Side-chain changes in a nanobody modelled against an antibiotic biosynthesis monooxygenase

The starting design is a nanobody that sits against helices and strands of an antibiotic biosynthesis monooxygenase from Bacteroidota, using its three binding loops (CDR1 to CDR3) and part of its framework. All structures and binding effects described here are computed, and none is measured.

Target sequence: MDNQNKFTIIYSFKIFDNKDIEFIQCWKELTELIYKFEGSYGSKLHKVNDNLFIAYAQWPNKDVFNQSGNNLPKTANSLRQKMRECCVEIKKEFEMNSIVIDLLSDKQYNDI

Starting nanobody: QVQLQESGGGLVQAGGSLRLSCAKSGRTDGTVMTGWFRQAPGKEREFVAAISWVTGTTNYADSVKGRFTILRDKGMNTAYLQMNSLEPEDTAVYYCAADQWSSNDPFVYSFWGQGTQVTVSS

Predicted starting complex, target first:
């Protein structure tokens, strides 16, 4: 009915020229630590082009998200630094309180 | 909570210089990055410069490279933006921003100053 259990966020990452590979690695490592230590449901990183990436992140609820940042190991600090040094700007584009309808599939209709 | 206070804005003629200051107070431990952003009327906020509090590594927007220098003074808990060769297009409200180790969103700057006006006249 009401899918208030999932809080989701869309971020955009504008990247300096030639920093995309380092950005992806730092984003991956930091996101793994957030999953391990802060209680997220993980994230997907999408490439628009070499200078623009979009991430879709899921959390159990907004309260878990708002409590985040307190349990990361010190190595996360250097990953945040390195990742930000790759980025011209990082924006939180949307906060979304629920998944209303999910019709994604990993198979085309005629392949089921 | 870290608190940020900008100063040093004002009116200057084209070709002139200004130095902006961003003093950090309150709980300042755990700050990693400090940056400057600007917003002109009718435009989106844009990145200007950032410095790592840890390594001193700097990054600049293409539009200010060679003209602006970001500096830090750890003893004073203050970041500076030295702005030289100012152009009318640099006119904007300038904001200082910082992340902090224990912020609830590790991806975005969590703390912002109130802004300082820079006006560059012809």
């Amino acid at each position: 009915m009401d899918n208030q259990n999932k809080f989701t966020i869309i971020y955009s990452f504008k990247i300096f020229d030639n920093k995309d590979i380092e950005f992806i690695q730092c984003w991956k490592e930091l996101t793994e630590l957030i999953y391990k230590f802060e209680g997220s449901y993980g994230s997907k990183l999408h490439k628009v082009n070499d200078n623009l990436f979009i991430a879709y992140a899921q959390w159990p609820n907004k309260d878990v998200f708002n409590q985040s940042g307190n349990n990361l190991p010190k190595t996360a600090n250097s990953l945040r630094q390195k990742m930000r040094e790759c980025c011209v700007e990082i924006k939180k584009e949307f906060e979304m309180n629920s998944i209303v309808i999910d019709l994604l599939s990993d198979k085309q209709y005629n392949d089921i | 909570q870290v608190q940020l206070q900008e100063s040093g804005g004002g009116l200057v003629q084209a070709g002139g210089s200004l130095r902006l200051s961003c003093a950090k107070s309150g709980r300042t431990d755990g700050t990693v990055m400090t940056g400057w952003f600007r917003q002109a009327p009718g435009k989106e906020r844009e990145f200007v410069a950032a410095i790592s509090w840890v390594t001193g590594t700097t990054n600049y927007a293409d539009s200010v490279k060679g003209r602006f220098t970001i500096l830090r003074d750890k003893g004073m808990n203050t970041a500076y933006l030295q702005m030289n060769s100012l152009e009318p297009e640099d006119t904007a409200v300038y904001y200082c921003a910082a992340d902090q180790w224990s912020s609830n969103d590790p991806f975005v700057y969590s703390f912002w100053g109130q802004g300082t006006q820079v006006t560059v006249s012809s």

Numbering is sequential along each chain. The nanobody's CDR3 lies among target Tyr11, Phe13, Arg80 and Arg84, while CDR1 and CDR2 meet target Gln81, Arg84 and Glu85. Each candidate carries changes to the nanobody and is compared with the incumbent, the best design so far.

The first candidate changes methionine 33 to glutamate in CDR1 and valine 108 to histidine in CDR3. The methionine rests on target Arg84 and Glu85, and the valine on Tyr11, Ile90 and Lys91. Predicted binding is far weaker, with no reliable placement. Repulsion from Glu85 or crowding by the histidine could be responsible.

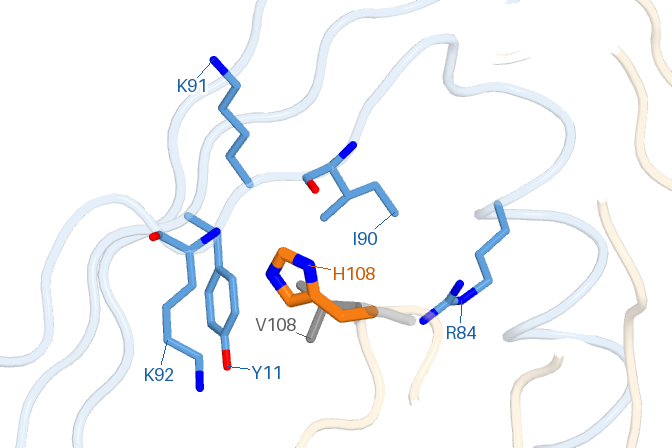
Valine 108 to histidine near target Tyr11, Arg84 and Ile90, with the old side chain gray, the new one orange and target residues blue. Here and below, any dashes link polar atoms that lie close in one sampled model; only those that persist from model to model count as bonds in the text.

Next come serine 52 to tyrosine in CDR2 and aspartate 105 to asparagine in CDR3. The serine hydrogen-bonds to target Gln81; the aspartate bonds to Tyr11 and pairs with Lys92. Predicted affinity is essentially unchanged, so the incumbent stays. Tyr52 lies against target Arg84 and Glu85, while Asn105 only grazes the surface. The salt bridge may be dispensable, or the new packing may offset its loss.

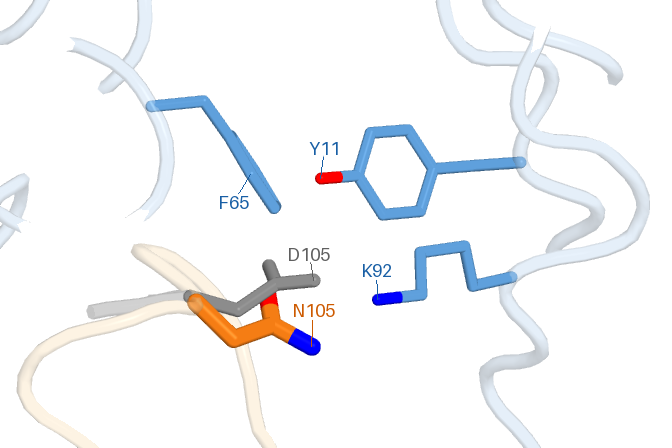
Aspartate 105 to asparagine near target Tyr11, Phe65 and Lys92.

Serine 52 to isoleucine is tried with aspartate 99 to proline in CDR3, where the aspartate forms salt bridges with target Arg80 and Arg84. The modelled interface deteriorates sharply, leaving no dependable arrangement. Proline removes the charge and restricts the backbone, either of which could matter, as could the isoleucine.

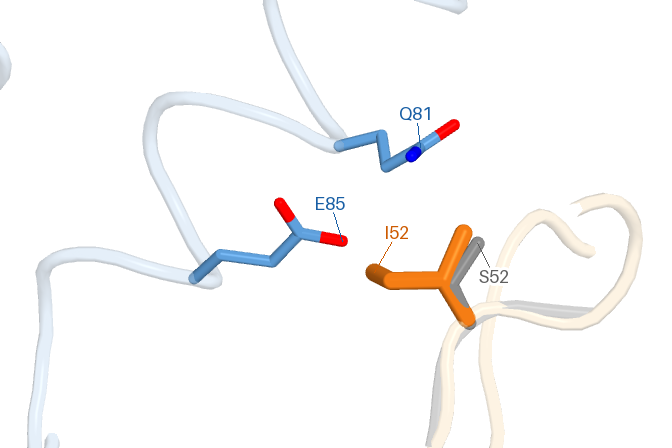
Serine 52 to isoleucine, laid onto the earlier pose, near target Gln81 and Glu85.

Another candidate combines serine 52 to arginine with valine 108 to isoleucine, at the contacts with target Gln81 and with Tyr11 and Ile90, respectively. Predicted affinity falls steeply, and the binding position is uncertain. Arginine may be repelled by target Arg84, or the valine's site may lack spare room.

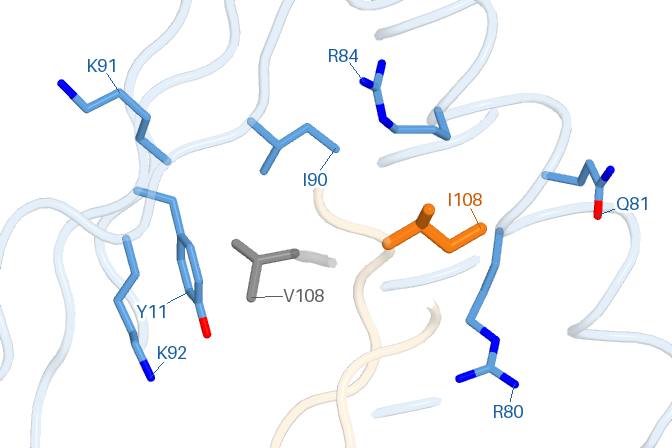
Valine 108 to isoleucine near target Tyr11, Ile90 and Lys91.

Serine 52 to glycine accompanies phenylalanine 107 to alanine. This CDR3 ring occupies a hydrophobic pocket lined by target Tyr11, Phe13, Leu30, Ile34 and Met83. The pair is predicted to destabilize the complex severely, and no convincing pose emerges. An emptied pocket is a plausible cause, although glycine may contribute.

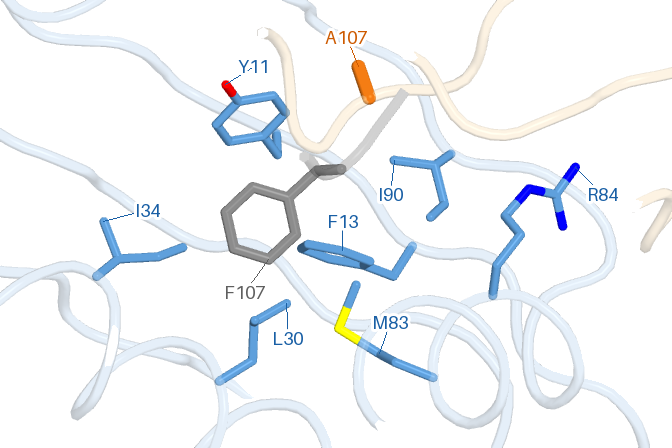
Phenylalanine 107 to alanine near target Tyr11, Phe13, Leu30 and Met83.

Aspartate 99 to serine alters only the residue paired with target Arg80 and Arg84. The modelled interaction gets much weaker, with no trustworthy placement. Since nothing else changes, the negative charge facing these arginines appears essential.

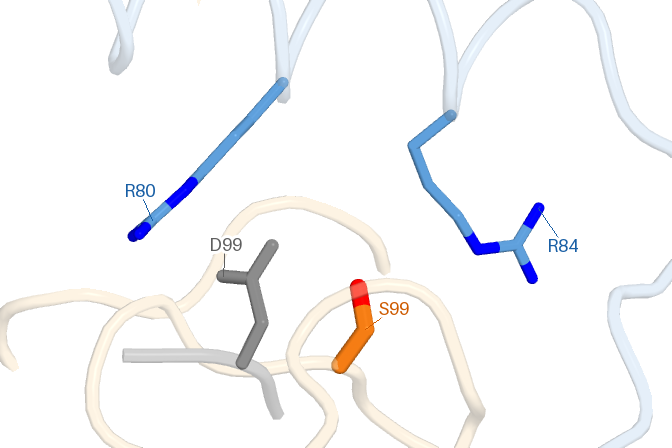
Aspartate 99 to serine near target Arg80 and Arg84.

Proline 106 to valine replaces a CDR3 residue that leans on target Arg80 and bonds to it through the backbone. Predicted affinity rises, and this candidate becomes the incumbent. The nanobody shifts: Val106 meets target Tyr11 and Ile90, while Phe107 leaves Tyr11 and Leu30 for Arg80 and Arg84. The gain may owe more to this resettling than to valine itself.

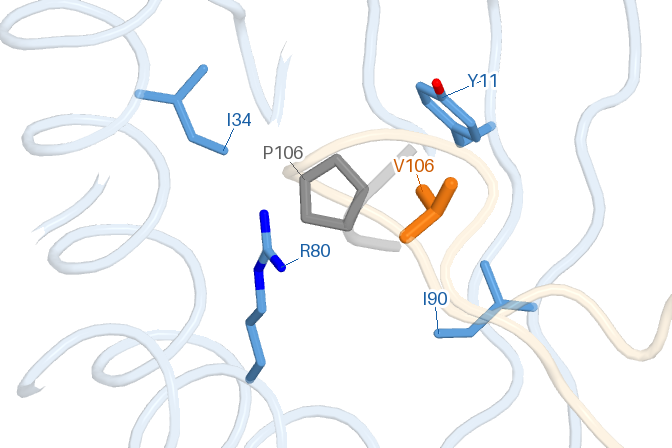
Proline 106 to valine near target Tyr11, Arg80 and Ile90.

On this background, methionine 33 to glutamine is combined with tyrosine 109 to methionine in CDR3. Both old residues touch target Arg84, the tyrosine with a hydrogen bond. Predicted binding holds about level, and the incumbent remains. In a shifted pose, Gln33 still touches Arg84 but Met109 has no lasting partner, suggesting that the tyrosine's bond is expendable.

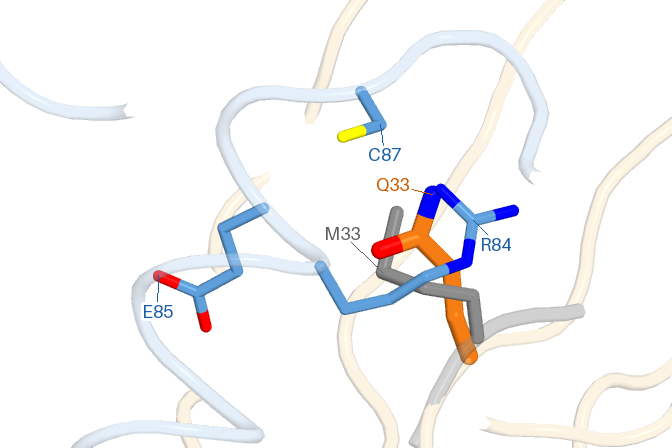
Methionine 33 to glutamine near target Arg84, Glu85 and Cys87.

The next changes are serine 52 to proline and serine 103 to asparagine in CDR3. Ser52 now hydrogen-bonds to target Glu85, while Ser103 brushes Ser68 and Arg80. The modelled interface deteriorates. The pose moves, Pro52 touches Glu85 without bonding, and Asn103 stays peripheral. The missing hydrogen bond may contribute.

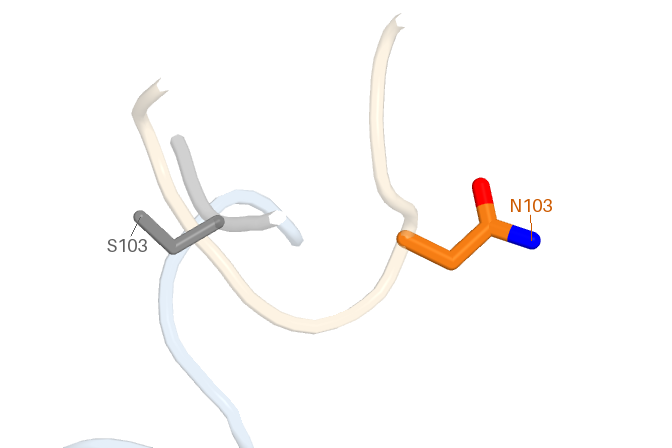
Serine 103 to asparagine, with the old binder laid onto the new pose and no target residue close enough to draw.

Methionine 33 to phenylalanine and valine 54 to isoleucine enlarge a CDR1 residue on target Arg84 and Glu85 and a CDR2 residue on Gln81. Predicted binding is weaker. Phe33 keeps only Arg84, Ile54 stays on Gln81, and the nanobody moves. Extra hydrophobic bulk probably offers little on this polar surface.

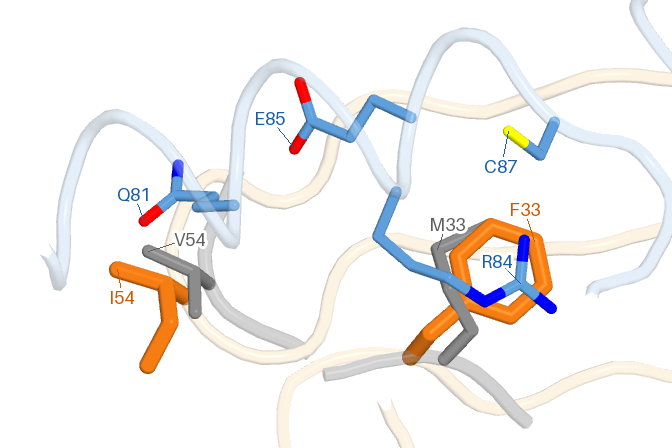
Methionine 33 to phenylalanine and valine 54 to isoleucine near target Gln81, Arg84 and Glu85.

Aspartate 105 to glutamate lengthens a side chain that hydrogen-bonds to target Tyr11. Predicted affinity falls. Glu105 reaches target Phe65 and forms a salt bridge with Lys92, but loses the Tyr11 bond and approaches Glu95. The extra reach seems to cost more, through repulsion and altered bonding, than it earns.

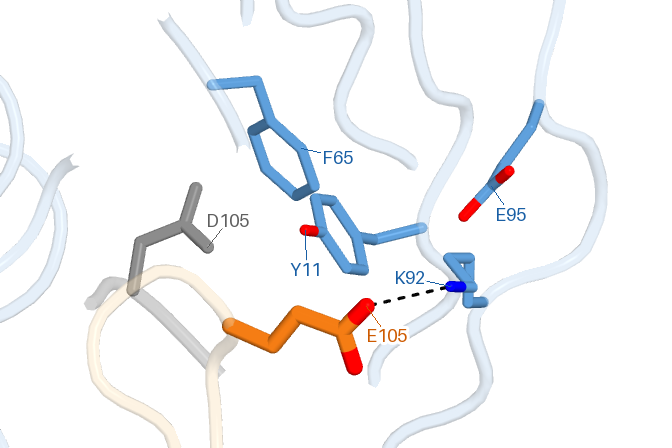
Aspartate 105 to glutamate, with the old binder laid onto the new pose, near target Tyr11, Lys92 and Glu95.

Tyrosine 109 to tryptophan puts a larger ring in place of one bonded to target Arg84. The modelled interaction gets weaker. Trp109 bonds to the backbone of target Val88, the pose shifts, and framework Arg45 loses its salt bridge with target Glu89. As methionine was tolerated here, bulk is a likelier cause than the lost Arg84 contact.

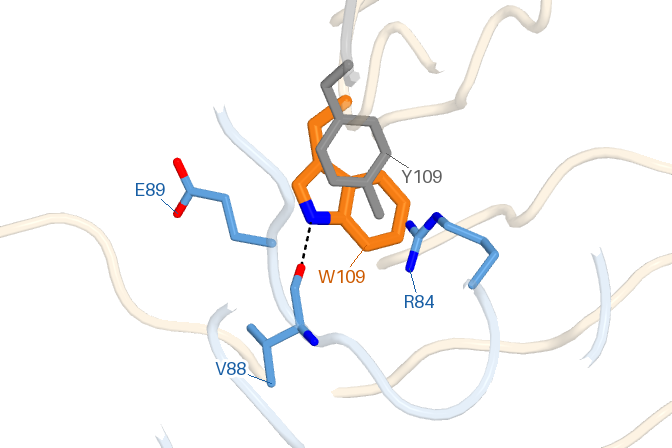
Tyrosine 109 to tryptophan near target Arg84, Val88 and Glu89.

Within CDR3, asparagine 104 to histidine joins valine 106 to tryptophan. The asparagine skims target Ser68 and Gly69, and the valine rests on Tyr11 and Ile90. Together they are predicted to destabilize the complex. Yet His104 bonds to the target backbone at Phe65, Asn66 and Ser68, and Trp106 enters the pocket around Phe13, Trp27 and Met83. These added contacts do not explain the decline.

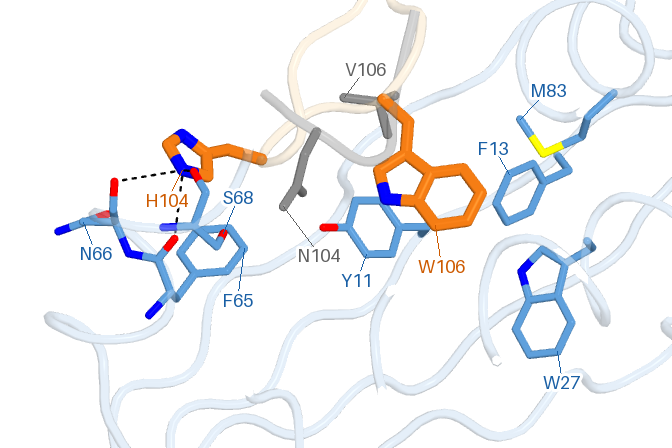
Asparagine 104 to histidine and valine 106 to tryptophan, with the old binder laid onto the new pose, near target Phe13, Trp27, Asn66 and Ser68.

Serine 52 to asparagine comes with phenylalanine 107 to leucine. The serine bonds to target Glu85, and the ring lies against Arg80 and Arg84. Predicted affinity drops. Asn52 preserves the Glu85 bond, whereas Leu107 only just reaches target Ile90, making loss of the aromatic ring the likelier cause.

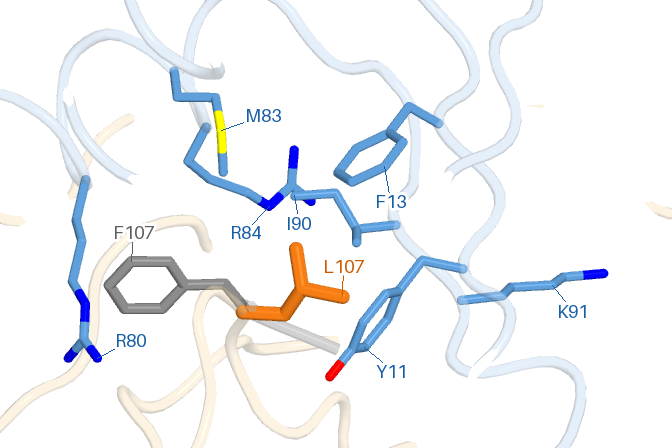
Phenylalanine 107 to leucine near target Arg80, Arg84 and Ile90.

In CDR2, threonine 55 to tyrosine and asparagine 59 to threonine replace residues that bond to target Glu85 and touch Phe16, respectively. Predicted binding is much weaker. Thr59 retains Phe16, but Tyr55 lies on Gln81, and nanobody Val54 loses that contact as the pose shifts. Trading a small hydrogen-bonding residue for a bulky ring may disturb the loop's fit.

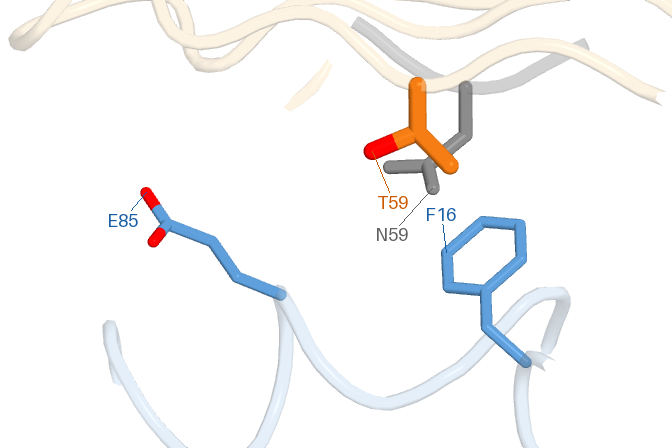
Asparagine 59 to threonine near target Phe16 and Glu85.

Phenylalanine 107 to tyrosine is paired with tyrosine 109 to aspartate. Both old rings touch target Arg84, and Phe107 also touches Arg80. The modelled interface improves, making this the incumbent. With another shift in pose, Tyr107 settles among target Tyr11, Phe13, Met83 and Ile90 and hydrogen-bonds to Trp27, while Asp109 makes no persistent contact. Filling the pocket probably helps, although neither change is tested alone.

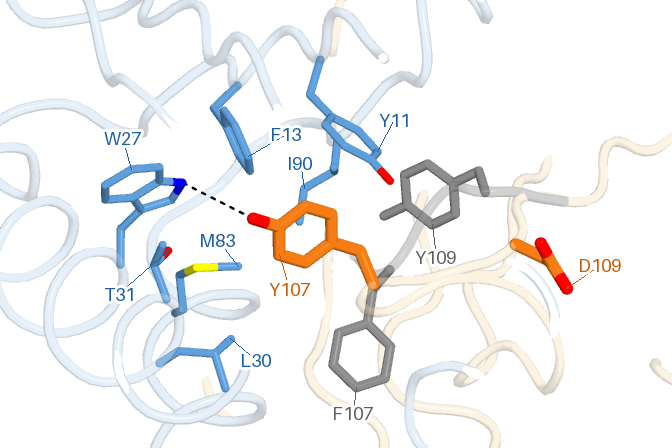
Phenylalanine 107 to tyrosine and tyrosine 109 to aspartate near target Tyr11, Phe13, Trp27 and Met83.

Asparagine 104 to histidine is then combined with valine 106 to proline, the starting residue. In the incumbent, the asparagine touches target Asn66, and the valine touches Ile34, Trp59 and Ser68. The modelled interaction gets stronger, and the candidate is carried forward. His104 bonds to the target backbone at Asn66 and Ser68, Pro106 keeps the valine's partners, and Tyr107 gains Leu30 while losing its Trp27 bond. The added bonds and a stiffer loop may both help.

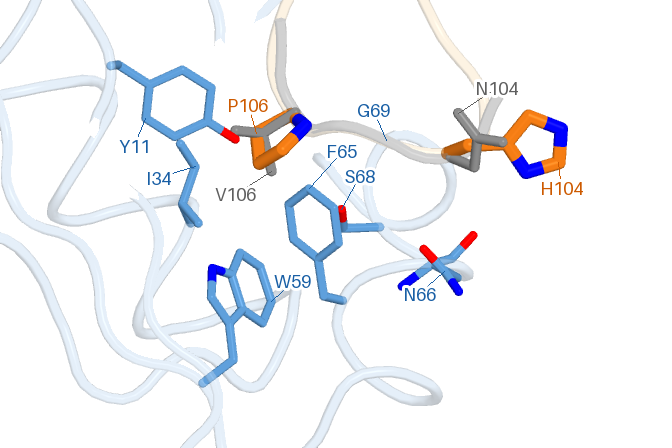
Valine 106 to proline and asparagine 104 to histidine near target Ile34, Trp59, Asn66 and Ser68.

This candidate is the best overall, with a confidently modelled interface and far stronger predicted binding than the start. Its net changes are asparagine 104 to histidine, phenylalanine 107 to tyrosine and tyrosine 109 to aspartate.

Final nanobody: QVQLQESGGGLVQAGGSLRLSCAKSGRTDGTVMTGWFRQAPGKEREFVAAISWVTGTTNYADSVKGRFTILRDKGMNTAYLQMNSLEPEDTAVYYCAADQWSSHDPYVDSFWGQGTQVTVSS

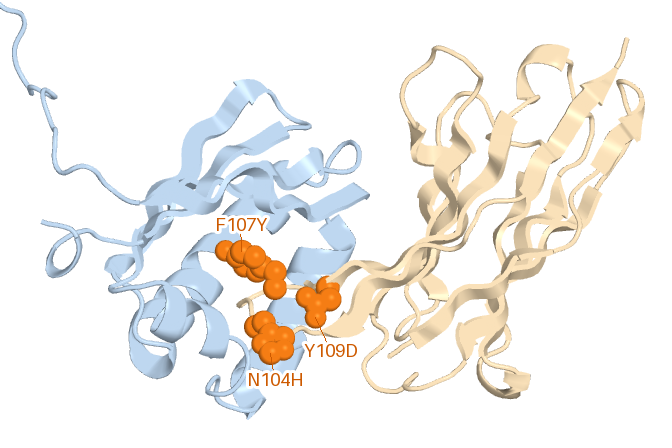
The final complex, with the target pale blue, the nanobody pale orange and side chains that differ from the start as orange spheres.

Against this target, the predictions favor an interface carried by CDR3: aspartate at nanobody position 99 facing target Arg84, and an aromatic ring at 107, tyrosine in the best design, in the pocket around target Tyr11, Phe13, Leu30 and Met83. Alongside these they favor a compact proline or valine at 106, a short polar residue at 105 near target Tyr11, and histidine at 104, in combination with Pro106, bonding to the target backbone. In CDR2, serine 52 and threonine 55 suit target Gln81 and Glu85, although 52 allows some variation. The predictions argue against removing the charge at 99, lengthening 105 to glutamate or placing tryptophan at 109. On the less certain evidence of paired changes, they also disfavor shrinking 107, enlarging valine 108, tryptophan at 106, and added bulk at 33, 54 or 55.